# Antibody variants against nucleoside 2-deoxyribosyltransferase

Target, nucleoside 2-deoxyribosyltransferase (residues carry no prefix): MKIYIAGKIAGDRRYRAKFREAAKALEAAGHVVLNPATLPDGLTDGDYMRIALAMLEASDLAVFLPDYQESRGAMVEWAWCQRTGKECALYLDMTGGGAK

Starting Fv (heavy chain H: and light chain L:, each numbered sequentially): VH: EVQLVQSGAEVKKPGSSVKVSCKASGGSFRKYPISWVRQAPGQGLEWMGGIVPIVKLINYAQKFQGRVTITADESTSTAYMELSSLRSEDTAVYYCARVVPDPDNPNGRYYSWGQGTLVTVSS VL: NFMLTQPHSVSESPGKTVTISCTRSSGSIGDKYVYWYQQRPGSAPTTVIYRDNERPSGVPDRFSGSIDSSSNSASLTISGLKTEDEADYYCQSFDSNPFILVFGGGTKLTVL

This is the structural model for those sequences.
Amino acid sequence: MKIYIAGKIAGDRRYRAKFREAAKALEAAGHVVLNPATLPDGLTDGDYMRIALAMLEASDLAVFLPDYQESRGAMVEWAWCQRTGKECALYLDMTGGGAK
Amino acid sequence: EVQLVQSGAEVKKPGSSVKVSCKASGGSFRKYPISWVRQAPGQGLEWMGGIVPIVKLINYAQKFQGRVTITADESTSTAYMELSSLRSEDTAVYYCARVVPDPDNPNGRYYSWGQGTLVTVSS
Amino acid sequence: NFMLTQPHSVSESPGKTVTISCTRSSGSIGDKYVYWYQQRPGSAPTTVIYRDNERPSGVPDRFSGSIDSSSNSASLTISGLKTEDEADYYCQSFDSNPFILVFGGGTKLTVL
């Protein structure tokens, strides 16, 4: 499948590592991963949102990191999935908690 | 409300394999992780591995790597754990546990446990 | 890999308070959530605490969880003990990269 990863970027200095961790796990399972954390610095918030929505729409599935509710951008993507019927799921560890 | 129903007790000989099933009811099977945990008589809980069906992520405990195979069939909402090359020390109750949402806390998630499957390995 | 160490047994009288400890051998207890399970004899485990200190629907508020970073431990506290609380209790935590999930050795609670 093509899988898009959504989660908190702004205000999280470790965001590249957490997105890469999820991307590596999903790639090892045989998926193509659309990872917005690979976009270059220096774009506007609007630019990031437009590109991220395009990645989301190209995907077969959107997975949301546990911190997604702390991100305005990820909440837009979550609402978009609910409104349009785009399949989405939480990206959960085996216990359902994720990192603190 | 999710319930987990496991396959019945089994008696196996050393060197054989066992495959335990865990059927989930109550919707959204593919979206939540399922773990397999065993308990030898008089002993504690030991994690064997687990699967996240929707993304087909599988994790095995290192102790069981190479002997355990965990699969899921989304069409029947059933997870499977197969343990090969059985020994007498593999005699245990085998549990499946599925992450479920807390009905009173929209962000809460925790394990709901199956009833267990006794596997006895004896000559 | 890491271990979670629990006392083998604890006992206390009905109406009193008991605390069951769970000490993590390596890595910080505070970095990963801790879960607690109750297992009555002959029964499957049930979750009584998730994400350090939250209770599933239907678990009495006399069950509480806490984290002590200074001792690198978690605790399950049961106040107002009832005879029905007599069970084995397991803590559980995890690590990632690689993912490993670890149970404590278990604690037998006796209510005298």

All structures and binding effects here are computed estimates that still need experimental confirmation.

## Step 1: H:I54L + L:Y33L

H:Ile54 rests against target Leu61, while L:Tyr33 lies along Gly97, Gly98 and Lys100. The variant is predicted to be a worse binder than the starting design, which remains the running best. H:Leu54 still meets Leu61, but L:Leu33 keeps only Lys100, and H:Lys31 loses its hydrogen bond to Cys88. A flat ring may cover the glycine backbone better than leucine, though either mutation could be responsible.

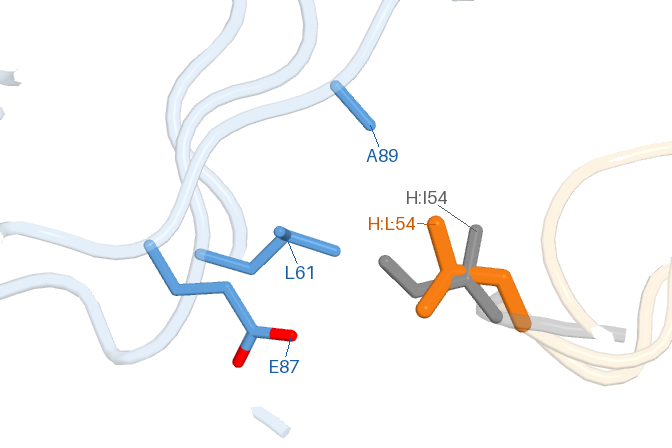
H:I54L, with the old side chain in gray, the new one in orange, and target Leu61, Glu87 and Ala89 in blue. Dashes in these pictures mark polar contacts in a single prediction; the text follows the consensus of the predictions, so the two can differ.

## Step 2: H:L57W + L:Y33Q

H:Leu57 touches Ala25 and Tyr91, and L:Tyr33 covers Gly97, Gly98 and Lys100. In silico, the pair looks like a large downgrade and is dropped. H:Trp57 adds Ala22 and L:Gln33 hydrogen-bonds to the Gly98 backbone, but Gln33 misses Gly97 and L:Asn97 loses its bond to Glu21. The new contacts apparently fail to offset the lost tyrosine ring or the tryptophan's bulk.

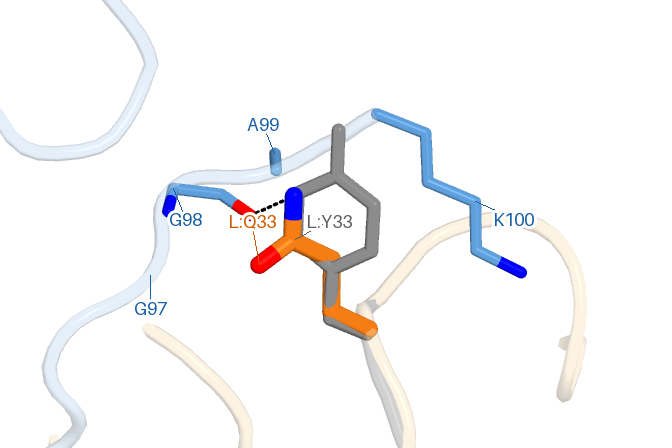
L:Y33Q beside target Gly97 to Lys100, with the old binder overlaid on the new pose.

## Step 3: H:P33Q + H:D104N

H:Pro33 in CDR-H1 sits against Leu92 and Met94, while H:Asp104 in CDR-H3 has no lasting contact with the target. The pair is predicted to be strongly beneficial for binding and becomes the running best.

The binder settles into a different pose, where H:Gln33 keeps Met94 and forms a main-chain hydrogen bond with the Asp93 backbone. Proline lacks an amide hydrogen and restricts the chain, so replacing it plausibly allows this pairing. H:Asn104 also makes no stable contact, but removing a negative charge may contribute.

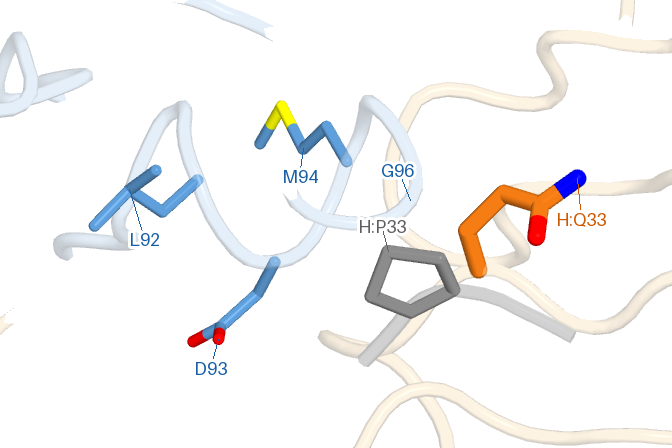
H:P33Q with target Leu92, Asp93, Met94 and Gly96.

## Step 4: H:V55I + H:V99P

H:Val55 in CDR-H2 touches Leu26, His31 and Met94, and its backbone bonds to His31. H:Val99 in CDR-H3 meets Asp93 and Gly96. In the model, the pair helps binding, and it is carried forward into the running best.

H:Ile55 keeps His31 and Met94 but not Leu26, and H:Pro99 keeps both of its partners. H:Gln33 and L:Lys32 gain hydrogen bonds to the backbones of Met94 and Gly98 respectively, while L:Tyr33 lets go of Gly98 and Ala99. Since neither new residue adds a partner, the benefit may be indirect, perhaps through a stiffer CDR-H3.

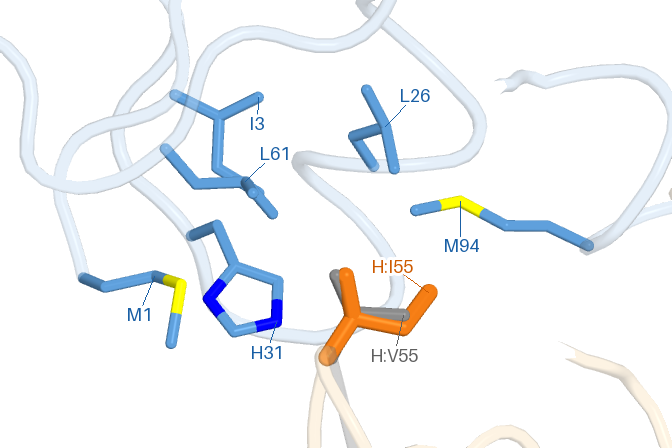
H:V55I among target Ile3, Leu26, His31, Leu61 and Met94.

## Step 5: H:I54Y + H:I55S

H:Ile54 contacts Leu61 and Glu87, and H:Ile55 leans on His31 and Met94. With these mutations, modelled binding appears diminished, so the running best stands. H:Tyr54 reaches Met1 as well, but H:Ser55 retains only its backbone bond to His31. Serine is probably too small and polar for this hydrophobic patch, although the tyrosine may share the blame.

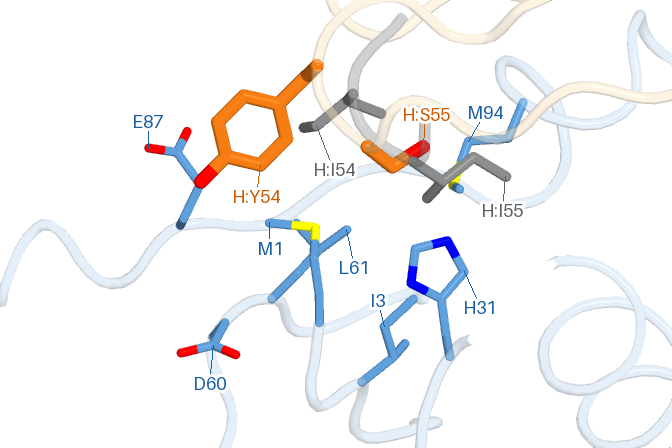
H:I54Y + H:I55S with target Met1, His31, Leu61, Glu87 and Met94.

## Step 6: H:R30G + L:Y35R

H:Arg30 forms a salt bridge with Glu87, and L:Tyr35 hydrogen-bonds to the Gly96 backbone. The pair is expected to weaken binding greatly and is discarded. H:Gly30 loses hold of the target, while L:Arg35 bonds to the backbones of Asp93 and Met94. The binder moves, breaking the bonds from H:Lys31 to Cys88 and H:Gln33 to Asp93. The new arginine may compete with CDR-H1 for the same backbone, and glycine may loosen that loop.

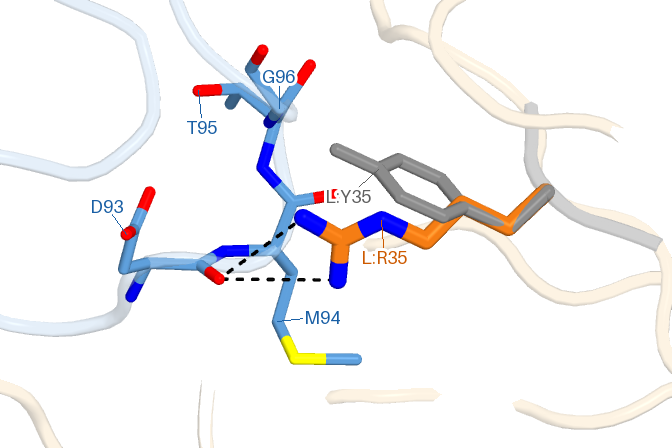
L:Y35R near target Asp93 to Gly96, with the old binder overlaid on the new pose.

## Step 7: H:Y32N + H:I55T

H:Tyr32 lies against Asp93, and H:Ile55 against His31 and Met94. The variant is computed to be a worse binder than the running best and is not kept. H:Asn32 still touches Asp93. H:Thr55 preserves the backbone bond, but its side chain trades His31 and Met94 for Met1. As with serine, a polar group seems ill suited here, though its effect is not isolated.

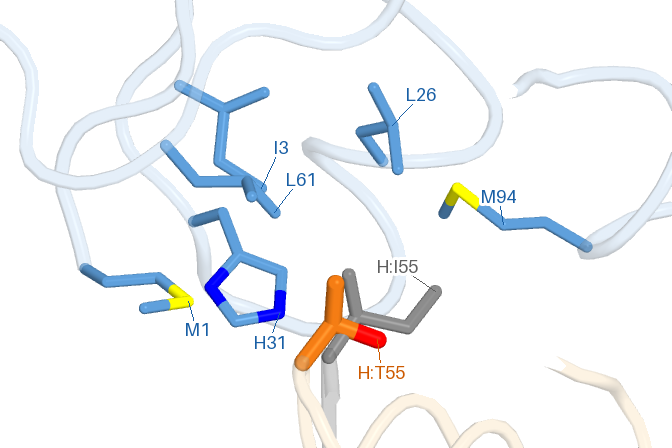
H:I55T with target Met1, Leu26, His31 and Met94.

## Step 8: H:R30Y + H:I55L

H:Arg30 pairs with Glu87, and H:Ile55 contacts His31 and Met94. Checked in silico, the change looks like a wash, leaving the running best in place. H:Tyr30 only grazes Glu87, while H:Leu55 touches Leu26 and Met94 and keeps the backbone bond to His31. This suggests that the salt bridge is dispensable and that another aliphatic residue can serve at H:55.

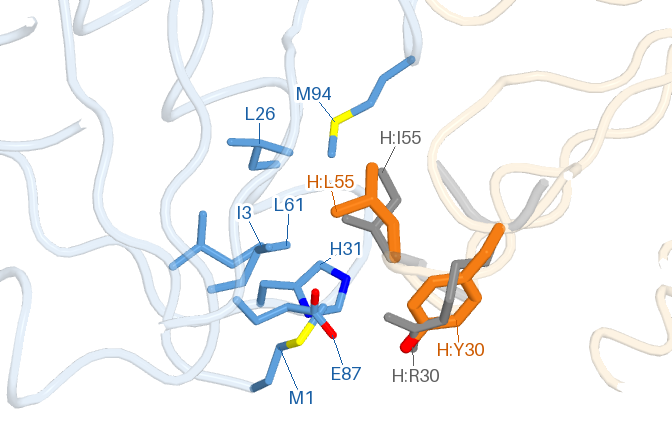
H:R30Y + H:I55L with target Leu26, His31, Glu87 and Met94.

## Step 9: H:L57V + L:Y33L

In the running best, H:Leu57 touches Ala29 and L:Tyr33 touches Lys100. The pair is predicted to be highly detrimental to binding and is dropped. In an altered pose, H:Val57 meets Ala25, Leu26 and Tyr91, and L:Leu33 adds Gly98. However, CDR-H1 loses its hydrogen bonds to Cys88, Asp93 and Met94, which likely outweighs the extra nonpolar contact.

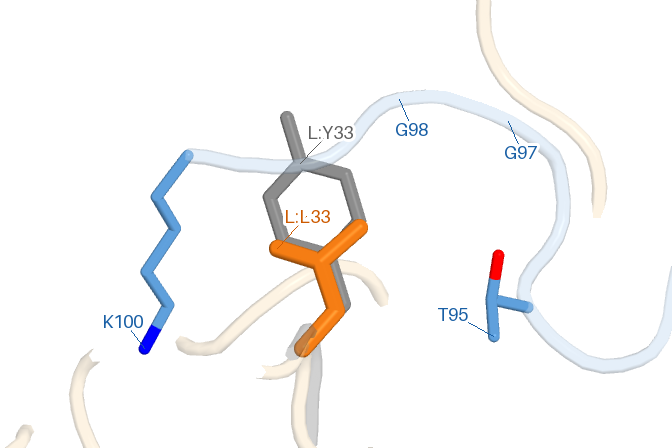
L:Y33L near target Thr95, Gly97, Gly98 and Lys100, with the old binder overlaid on the new pose.

## Step 10: H:I55V + H:Y111P

H:Ile55 sits on His31 and Met94, and H:Tyr111 in CDR-H3 covers Gly96. In the model, the pair severely hinders binding, so it is rejected. H:Val55 touches Leu26 and Met94, but H:Pro111 has no stable partner, the binder repositions, and H:Gln33 loses its bonds to Asp93 and Met94. Valine was accommodated at H:55 earlier, so proline, which removes a ring and constrains the backbone, is the likelier cause.

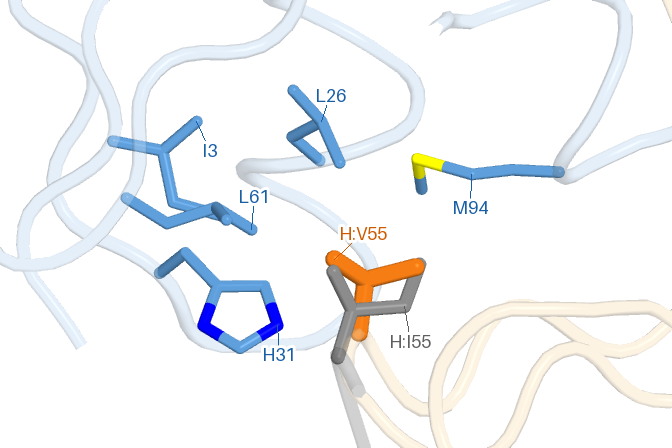
H:I55V among target Ile3, Leu26, His31, Leu61 and Met94.

## Step 11: H:Y32R + H:Q33A

H:Tyr32 contacts Asp93, and H:Gln33 bonds to the backbones of Asp93 and Met94. With both replaced, predicted binding appears sharply diminished, and the running best holds. H:Arg32 finds no consistent partner, and H:Ala33 touches Met94 without either bond. Light-chain bonds to Gly96 and Gly98 also disappear. These two CDR-H1 residues may together position the target's tail for the other loops.

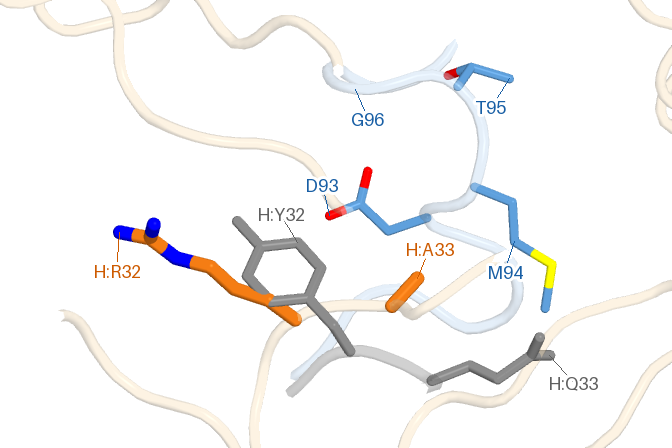
H:Y32R + H:Q33A beside target Asp93 to Gly96.

## Step 12: H:Y111V + L:Y33K

H:Tyr111 rests on Gly96 and L:Tyr33 on Lys100. The mutations are expected to weaken binding substantially and are not kept. The variant cannot be placed reliably on the target, so contacts cannot explain the result. Losing both rings and putting a positive charge near Lys100 are possible causes.

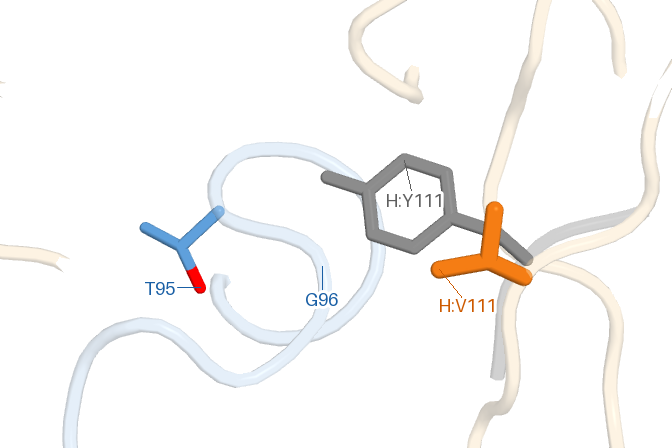
H:Y111V near target Thr95 and Gly96, with the variant overlaid on the earlier design's pose.

## Step 13: H:N107W + L:F94H

H:Asn107 only brushes Pro66 and Leu92, while L:Phe94 in CDR-L3 lies over Gly97 and Gly98. The variant is predicted to be about as good a binder as the running best, which is retained. H:Trp107 reaches Gln69, and L:His94 keeps Gly98 while bonding to the Thr95 backbone. Both sites seem to have some latitude, unless opposing effects cancel.

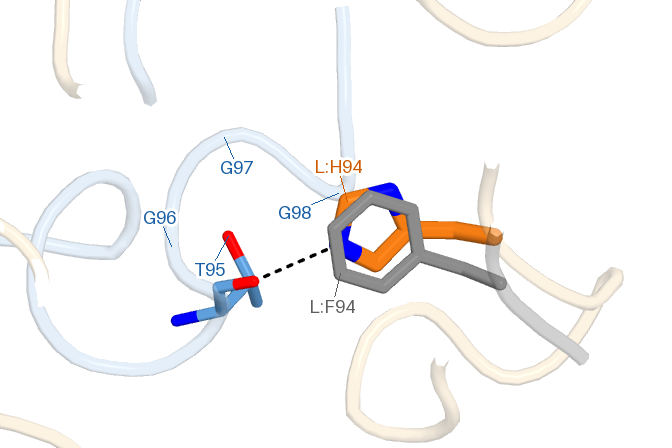
L:F94H beside target Thr95 to Gly98.

## Step 14: H:R109Y + L:F99L

H:Arg109 touches Leu92 and forms a salt bridge with Asp93. L:Phe99 nestles among Ala25, Tyr91, Met94 and Thr95. In silico, this looks like a major downgrade and is discarded. H:Tyr109 spreads over more of the tail but replaces the salt bridge with a hydrogen bond. L:Leu99 keeps only Thr95, and H:Gln33 loses its bonds to Asp93 and Met94. Either the missing charge or the missing L:99 ring could account for the decline.

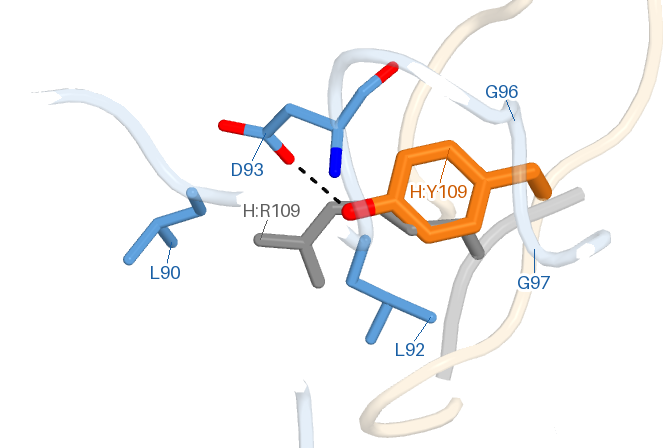
H:R109Y with target Leu92, Asp93, Gly96 and Gly97.

## Step 15: H:Y32L + L:F99R

H:Tyr32 meets Asp93, and L:Phe99 spans Ala25, Tyr91, Met94 and Thr95. The pair is predicted to be very detrimental to binding and is dropped. H:Leu32 still contacts Asp93, but L:Arg99 reaches only Thr95, and the bond from H:Gln33 to Met94 is lost. A charged side chain probably fits this largely nonpolar site poorly, though losing H:Tyr32 may also matter.

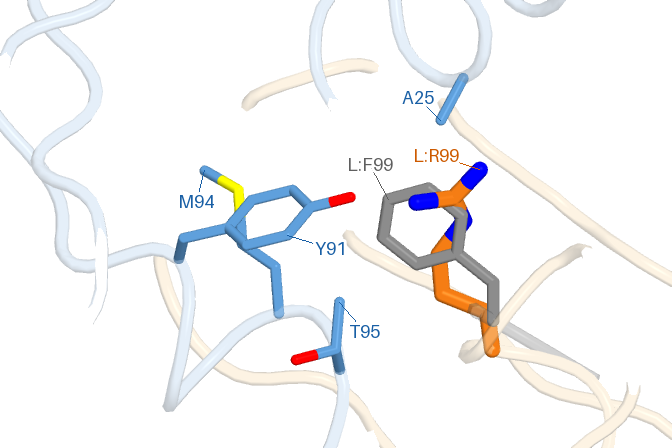
L:F99R with target Ala25, Tyr91, Met94 and Thr95.

## Step 16: H:P99H + L:D52E

H:Pro99 lies against Asp93 and Gly96, and L:Asp52 in CDR-L2 forms a salt bridge with Lys100. As modelled, the pair greatly hinders binding and is rejected. L:Glu52 preserves the bridge, while H:His99 bonds to Asp93 and touches Leu92, Gly96 and Gly97. Yet other residues lose hydrogen bonds to the Met94, Gly96 and Gly98 backbones, suggesting that the larger histidine disturbs how the tail sits.

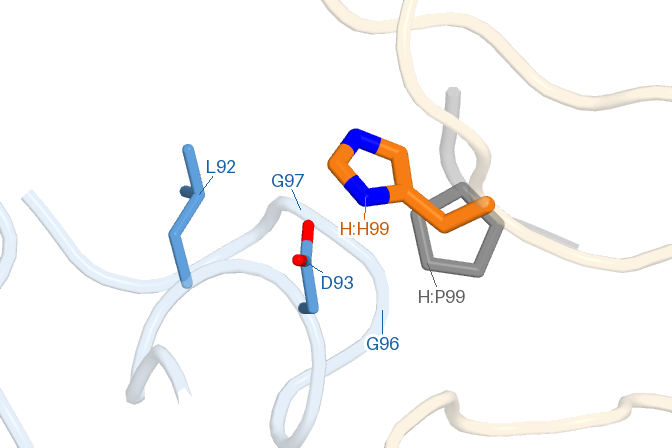
H:P99H with target Leu92, Asp93, Gly96 and Gly97.

## Step 17: L:Y33F + L:F99W

L:Tyr33 contacts Lys100, and L:Phe99 contacts Ala25, Tyr91, Met94 and Thr95. With these mutations, computed binding appears essentially unaffected, and the running best stays. L:Phe33 adds Leu92, Gly98 and Ala99, including a main-chain bond with Gly98, while L:Trp99 exchanges Tyr91 for Leu26. Keeping both positions aromatic may explain the tolerance, and the L:Tyr33 hydroxyl seems unnecessary.

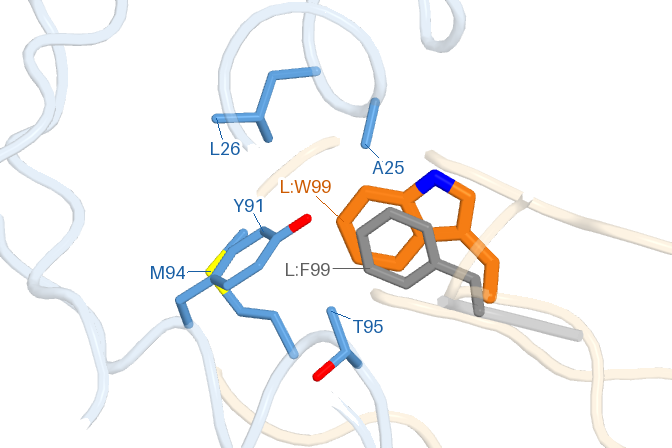
L:F99W with target Ala25, Leu26, Tyr91, Met94 and Thr95.

## The best design and what the predictions favor

The overall best is the step 4 design, H:P33Q + H:V55I + H:V99P + H:D104N. It is predicted to bind far better than the start, with a confidently modelled interface.

Its sequence: VH: EVQLVQSGAEVKKPGSSVKVSCKASGGSFRKYQISWVRQAPGQGLEWMGGIVPIIKLINYAQKFQGRVTITADESTSTAYMELSSLRSEDTAVYYCARPVPDPNNPNGRYYSWGQGTLVTVSS VL: NFMLTQPHSVSESPGKTVTISCTRSSGSIGDKYVYWYQQRPGSAPTTVIYRDNERPSGVPDRFSGSIDSSSNSASLTISGLKTEDEADYYCQSFDSNPFILVFGGGTKLTVL

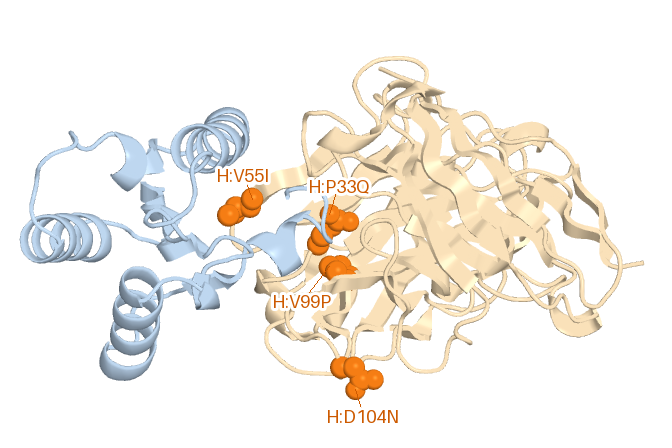
The whole complex, with the target in pale blue, the binder in pale orange, and side chains that differ from the start as orange spheres.

The predictions favor a binder that holds the target's C-terminal stretch, Leu92 to Lys100, largely by its backbone. Because mutations come in pairs, individual preferences are inferences. Central to that hold is H:Gln33, bonded to Asp93 and Met94, supported by H:Tyr32, a compact H:Pro99 and a positive H:Arg109 opposite Asp93. H:Tyr111 and L:Tyr35 engage Gly96, and an acidic L:52 pairs with Lys100.

Around this core, the models prefer aliphatic residues at H:54 and H:55, with isoleucine at the first and isoleucine or leucine at the second. They also prefer aromatic rings at L:33, along the tail, and at L:99, between Ala25 and Met94. H:30, H:107 and L:94 appear more tolerant.

The predictions argue against small polar residues at H:55, proline at H:33 or H:111, extra bulk at H:99, arginine at L:35, and removing the rings at H:32, H:111, L:33 or L:99. Added contacts do not make up for a variant's loss of the H:Gln33 hydrogen bonds in any of these models.